A tyrosine flanked by a glycine and a second tyrosine gave this site its character, offering aromatic surfaces for packing and hydroxyl groups for hydrogen bonds. It belonged to a Sel1 repeat-containing protein from Amphritea atlantica, the target of an 85-residue minibinder. All structures and binding effects described here were computed, and none was measured.

Target sequence: MVRLLMFTLWVFSYPAFADSDSQICLNAIKENPKQVHLNNYCLSAANDENPNIQYAVGMSFGYAGNSEKELYYYNLAAKGSFAPAYLALGHVLRSSPYNDEENAIKWYEKYANTKQSGYGYSAILLSKLYAKHGNDTKSQYWLSVCKESDYSGCGN

Starting binder: MSEEKKELVLRRAEALEEKMRPYYEKLEKGENSEEVIKSLEKEHEKYLQEFRSSKDFSPEDKDFVRDIFDKGLFIAENFKKVFEN

The predicted pose of the binder on its target:
Amino acid sequence: MVRLLMFTLWVFSYPAFADSDSQICLNAIKENPKQVHLNNYCLSAANDENPNIQYAVGMSFGYAGNSEKELYYYNLAAKGSFAPAYLALGHVLRSSPYNDEENAIKWYEKYANTKQSGYGYSAILLSKLYAKHGNDTKSQYWLSVCKESDYSGCGN
Amino acid sequence: MSEEKKELVLRRAEALEEKMRPYYEKLEKGENSEEVIKSLEKEHEKYLQEFRSSKDFSPEDKDFVRDIFDKGLFIAENFKKVFEN
Repeated sequence: MVRLLMFTLWVFSYPAFADSDSQICLNAIKENPKQVHLNNYCLSAANDENPNIQYAVGMSFGYAGNSEKELYYYNLAAKGSFAPAYLALGHVLRSSPYNDEENAIKWYEKYANTKQSGYGYSAILLSKLYAKHGNDTKSQYWLSVCKESDYSGCGN
Repeated sequence: MSEEKKELVLRRAEALEEKMRPYYEKLEKGENSEEVIKSLEKEHEKYLQEFRSSKDFSPEDKDFVRDIFDKGLFIAENFKKVFEN
């Protein structure tokens, strides 16, 4: 009785928690999204397998012009199934310095298959890339996926 | 597309992005209302139509400009998902 009461009062008298590195980082992302890659709470939270924060750190490196670290953090976020990272990987890989359209196609497909907002945009990119590479069957397939969406840029 | 015309297209895209920046900033801060998204889409399409009506740009140039702006739009919409954990 007395030991249980003293333990209960001791626990009750102290705060149960402080803000996590993840919560501190989310606030920092809202306030200063372009500086997130310099924030130690964000780097700590990204290392603790937080895919949403890994994505935000990747974006921050992209703003800073570090495409190598941008790609690294987007790959971590994608491993955690954070779908926004799939579209971002498509964009980074398609562009200089990587110019890797074959792997960009794979990531654009993964994003389009989630049916998340912007999947129709991903589908028209796929249609154009497959046409460029001579695969008219897959080009037409992804065009039809674009036209099933609410995206206005499908052409025709 | 010539290097000179490509630079002109990029400058016009930058000017349009600057006008759109306040809406992108609202989305980046998690102010994701249906009204903010609709306003962003409306302003984006308005400026794409102005660009499309120009005699100085081929269909290929206009597609290039649309891709730049739609890329920015869907990156901004996806940024909201950072806070949906």

That tyrosine was the target's Y121, flanked by G118 and Y151. The binder's third helix lay along the site, with D67, D70 and F74 against Y121. Each mutant was compared with the parent sequence, the best design up to that point.

As for E to V at position 28 with K to H at position 81, the binder ended up with better predicted binding. In the binder's first helix, E28 had only grazed the target, whereas V28 packed against the target's K30. In the third helix, H81 stayed on the target's F82 and P84 but gave up the lysine's hydrogen bond to Q116. The new packing may have outweighed this and losses nearby, though neither substitution was tested alone. This mutant became the parent sequence.

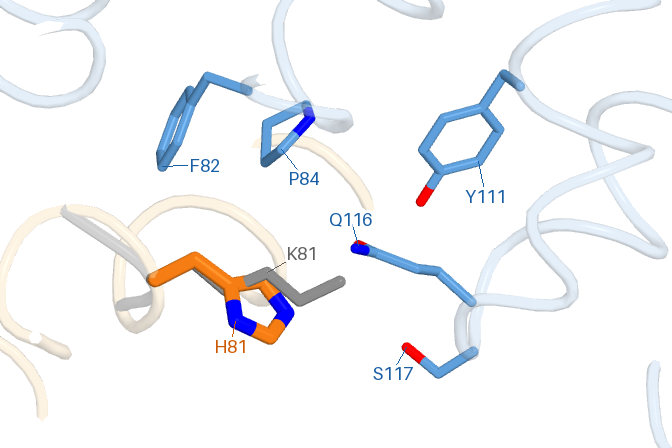
K to H at position 81 near the target's F82, P84 and Q116, with the old side chain gray, the new one orange and target residues blue. These views use one predicted model apiece and draw its polar contacts as dashes; the text follows the consensus of the predictions, so the two can differ.

In the mutant with D to N at position 67, K to H at position 71 and F to L at position 79, the predicted hold was far weaker. Neutral N67 reduced a salt bridge with the target's R94 to a hydrogen bond and lost the bond to Y121. H71 scarcely reached the target's H91, and L79 left I29 and M59. The whole binder shifted, so blame could not be apportioned, and the parent sequence stayed.

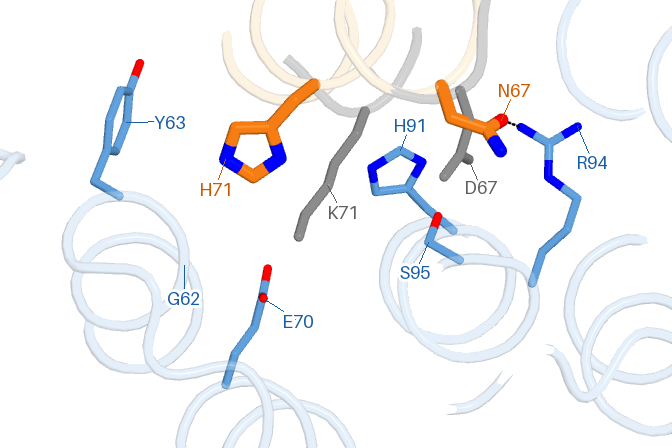
D to N at position 67 and K to H at position 71 near the target's H91 and R94, with the old binder laid onto the new pose.

In the modelled complex, the mutant with D to E at position 67 bound about as favorably as the parent sequence. The longer acid kept the salt bridge to the target's R94, added one to K128 and packed on L125, while its hydrogen bond with Y121 now involved backbone. The extra contacts brought no clear gain, and D67 was retained.

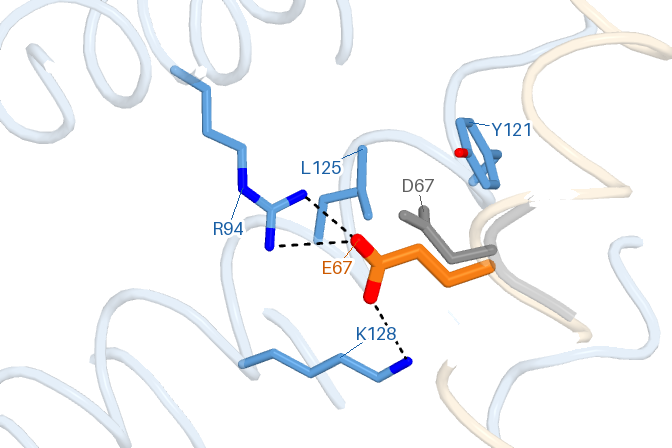
D to E at position 67 with the target's R94, Y121, L125 and K128.

Binding after D to S at position 63, D to E at position 70 and F to M at position 74 was predicted to be much weaker. S63 lost a salt bridge to the target's K128, and E70 stayed on Y121 but let go of Y151. Flexible M74 found no lasting contact where the flat ring had rested on the target's G118, Y121 and Y151. Any of these losses could have mattered, and the mutant was dropped.

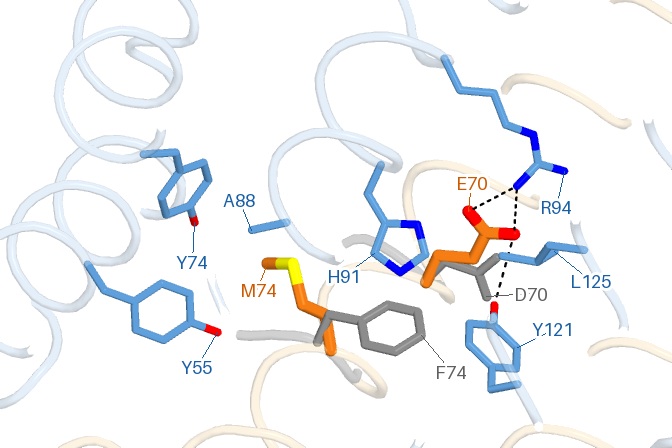
F to M at position 74 and D to E at position 70 near the target's H91, R94 and Y121, with the old binder laid onto the new pose.

For N to D at position 32 with D to E at position 63, the verdict was likely worse binding. The binder's loop residue 32 had no stable target contact in either form, and E63 preserved the salt bridge to the target's K128. The contacts left the decline unexplained, and neither substitution was kept.

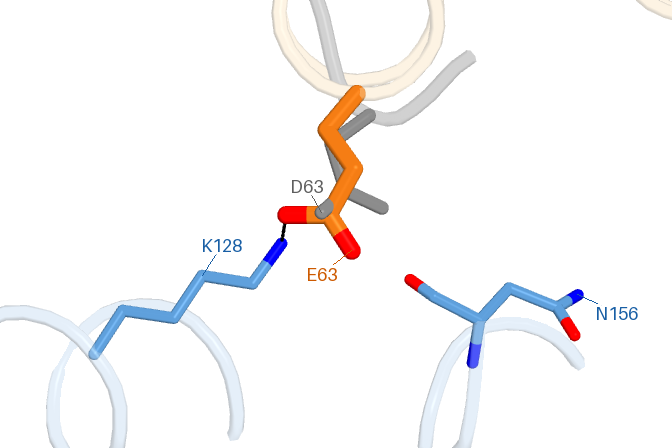
D to E at position 63 beside the target's K128 and N156.

With F to A at position 74 and H to V at position 81, the predicted hold loosened sharply. No reliable placement of the binder emerged, so the new contacts could not be read. Removing both rings, one from the target's Y121 patch and one from its F82 and P84, plausibly cost too much packing. The parent sequence stood.

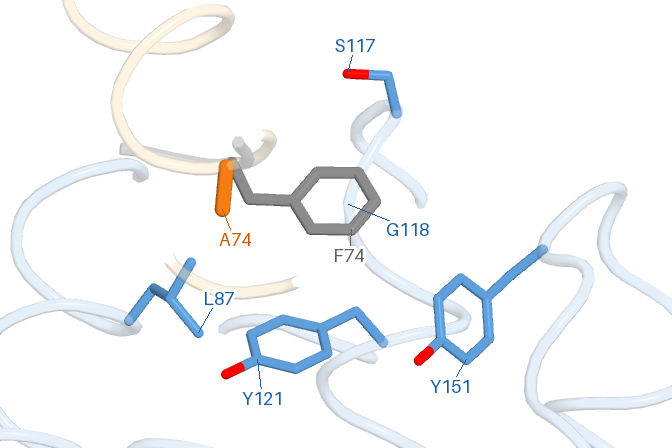
F to A at position 74 near the target's G118, Y121 and Y151, with the mutant laid onto the earlier design's pose.

As for R to H at position 66, the binder came out worse in predicted binding. The arginine had packed against G153 in a target loop, while the shorter histidine made no persistent contact. Reach or positive charge seemed to count at this end of the third helix, and R66 stayed.

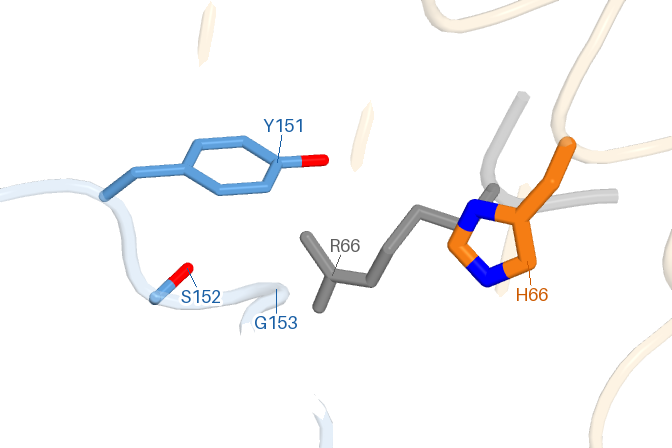
R to H at position 66 near the target's Y151, S152 and G153.

In the mutant with R to L at position 66, the computed hold was weaker. Leucine also lost touch with the target's G153, suggesting that a short hydrophobic group could not replace a long, charged one. It was not adopted.

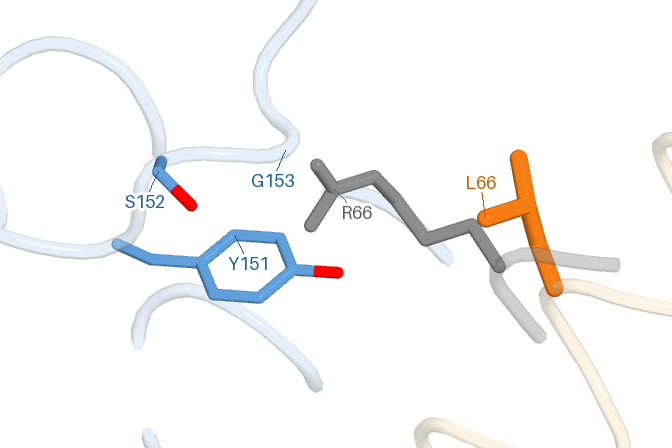
R to L at position 66 near the target's Y151, S152 and G153.

Modelled against the target, the mutant with D to N at position 70 and F to W at position 79 bound less favorably than the parent sequence. N70 kept the hydrogen bond to the target's Y151 but no longer packed on it. W79 spread beyond the target's I29 and M59 to P33 and Y55. Meanwhile the binder's K71 came close to the like-charged R94 of the target. Broader packing did not secure a gain, and both substitutions were discarded.

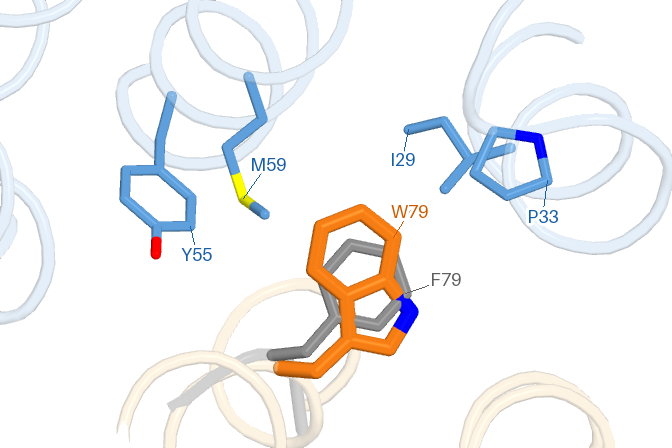
F to W at position 79 with the target's I29, P33, Y55 and M59.

Predicted binding after I to K at position 75 was stronger. In the parent sequence, this third-helix isoleucine had merely brushed the target's M59. Lysine packed on both M59 and Y63 and hydrogen-bonded to the tyrosine, probably because its long hydrocarbon stem ends in a polar tip. The gain came despite the binder's K71 again approaching the target's R94. K75 entered the parent sequence.

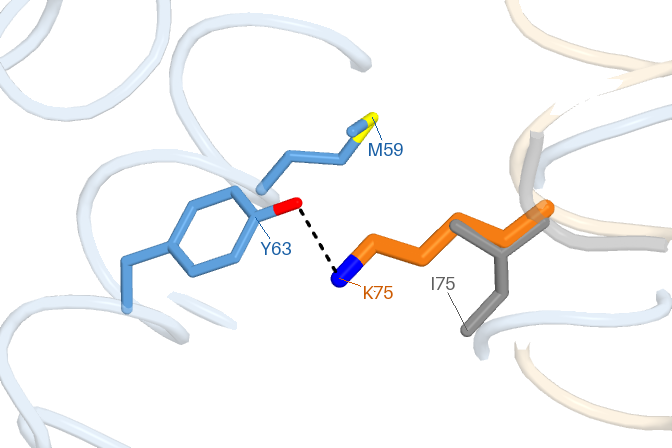
I to K at position 75 with the target's M59 and Y63.

The outlook for L to K at position 10 was likely much worse binding. This first-helix leucine had no regular contact with the target, yet the mutant could not be placed with confidence. A charge here may have disturbed the packing of the binder's own helices. L10 was kept.

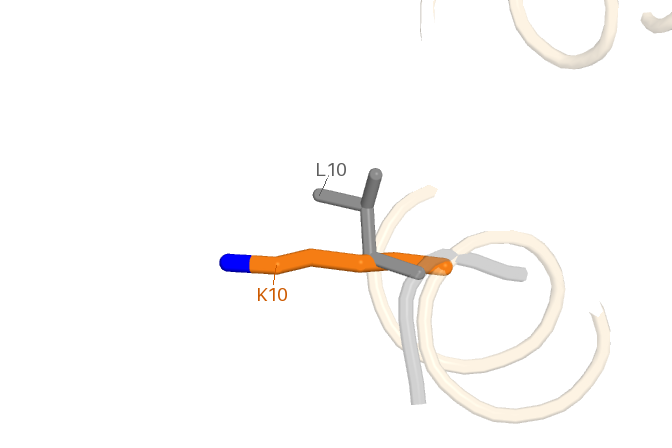
L to K at position 10, with the mutant laid onto the earlier design's pose and no target residue close enough to be drawn.

With F to L at position 74, the modelled hold loosened. Leucine still touched the target's G118 and Y121 and picked up L87, but lost Y151. An aromatic ring apparently suited the patch between the two tyrosines better than a branched chain, and F74 stayed.

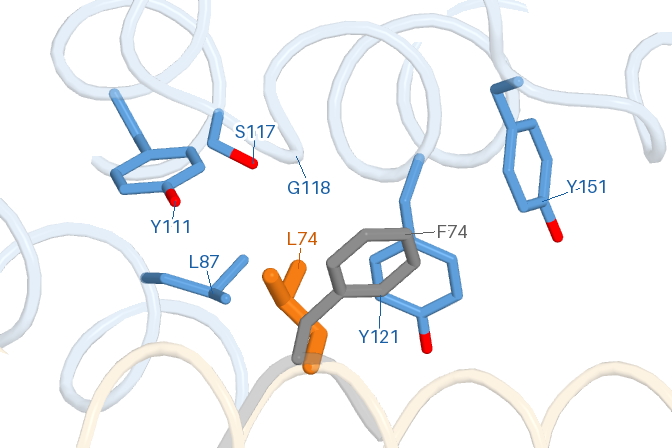
F to L at position 74 among the target's L87, G118, Y121 and Y151.

As for R to E at position 66, D to E at position 70 and F to Y at position 79, predicted binding ended up far worse. The binder took a different pose. E66 lost the hydrogen bond that arginine had by then formed with the target's S152, and E70 abandoned Y121 and Y151 for R94 and K128. Y79 no longer rested on the target's I29, P33 and M59. A new salt bridge to K128 evidently did not compensate, and the mutant was set aside.

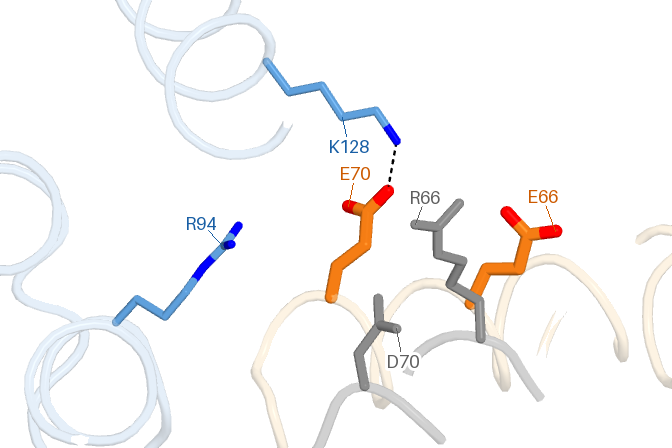
D to E at position 70 and R to E at position 66 with the target's R94 and K128, the old binder laid onto the new pose.

In the mutant with Y to F at position 24, F to Y at position 74 and F to L at position 79, the predicted hold was stronger. First-helix residue 24 had no settled target contact before or after. Y74 preserved the ring's packing on the target's G118, Y121 and Y151, while the smaller L79 kept only M59. The binder's V82 moved off the target's I29 and onto N52 and F82. That adjustment may have helped, but no single substitution could be credited. All three joined the parent sequence.

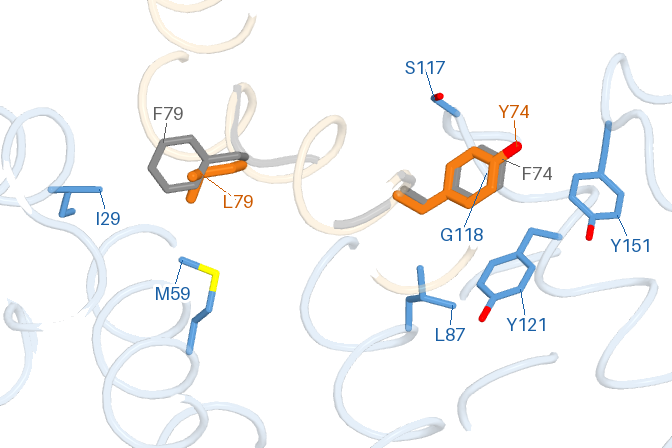
F to Y at position 74 and F to L at position 79 with the target's I29, M59, G118, Y121 and Y151.

In the computed complex, the mutant with R to K at position 21 bound about as well as the parent sequence. The first-helix arginine had hydrogen-bonded to the backbone of the target's E31, and lysine made no lasting contact. That bond therefore seemed to contribute little, though R21 remained.

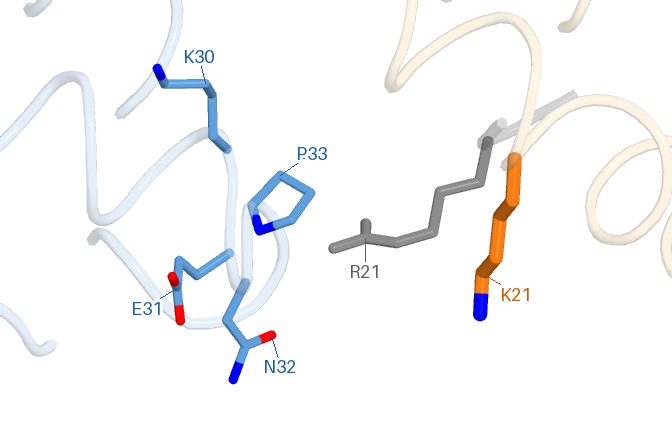
R to K at position 21 near the target's K30, E31 and P33.

Binding after V to E at position 28, D to E at position 63 and N to A at position 78 was expected to be far weaker. E28 traded packing on the target's K30 for a salt bridge, and E63 formed another with K128, which the aspartate now hardly touched. A78 packed on the target's Y55 and P84 but could not supply the asparagine's hydrogen bond to Y111. Exposed salt bridges often yield little in water and may not have repaid that loss. The parent sequence was unchanged.

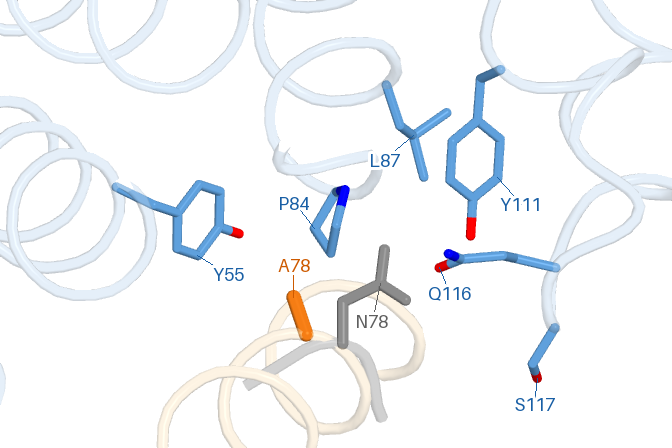
N to A at position 78 near the target's Y55, P84 and Y111.

For N to A at position 78 with H to Q at position 81, the forecast was worse binding. Q81 kept the packing on the target's F82 and P84 and added a hydrogen bond to Q116. A78 again lacked the bond to Y111, and the binder's Y74 slipped off the target's Y151. The recurrence cast suspicion on A78 without isolating it, and neither substitution was kept.

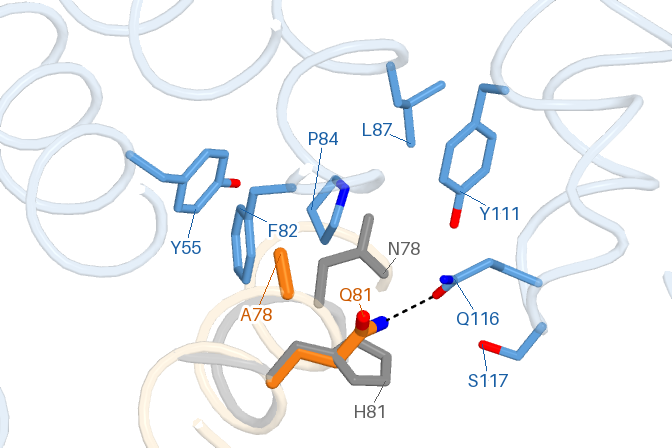
N to A at position 78 and H to Q at position 81 with the target's F82, P84, Y111 and Q116.

With E to P at position 31, Y to F at position 74 and K to N at position 75, the predicted hold loosened greatly. The binder's loop residue 31 made no stable contact either way, and positions 74 and 75 kept their packing partners. Elsewhere, the binder's E17 stopped packing on the target's Y63, and E77 lost its hydrogen bond to S117. Proline may have strained the loop, but the contacts did not settle the cause. The mutant was rejected.

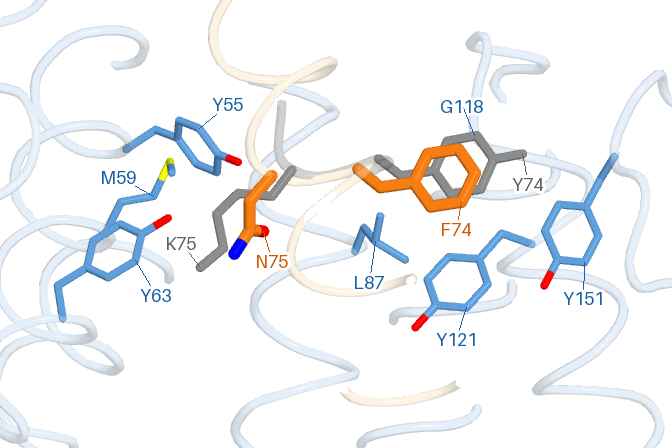
Y to F at position 74 and K to N at position 75 with the target's M59, Y63, Y121 and Y151.

The best design overall thus carried F24, V28, Y74, K75, L79 and H81. Its interface was modelled with confidence, and its predicted binding was far better than the starting binder's.

Final binder: MSEEKKELVLRRAEALEEKMRPYFEKLVKGENSEEVIKSLEKEHEKYLQEFRSSKDFSPEDKDFVRDIFDKGLYKAENLKHVFEN

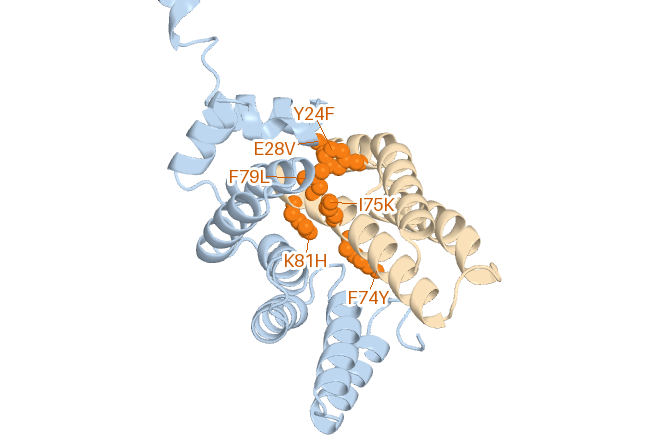
The whole final complex, with the target pale blue, the binder pale orange and side chains that differ from the start as orange spheres.

The predictions favored a binder whose third helix carried the interface. Position 74 called for an aromatic ring against the target's G118, Y121 and Y151, and position 75 for a long, polar-tipped lysine over M59. Position 66 preferred arginine, and position 67 accepted either acid opposite the target's R94. Evidence from combined substitutions also supported aspartate at 70 for the target's Y151, asparagine at 78 for Y111, histidine at 81 on F82 and P84, valine at 28 on K30, and leucine or phenylalanine at 79 on M59. The binder's V82 and F83 added packing but were never varied.

The same predictions argued against nonaromatic residues at 74, shorter side chains at 66 and lysine in place of the binder's L10, and less certainly against glutamate at 63 or 70 and alanine at 78. Added salt bridges did not by themselves signal better predicted binding.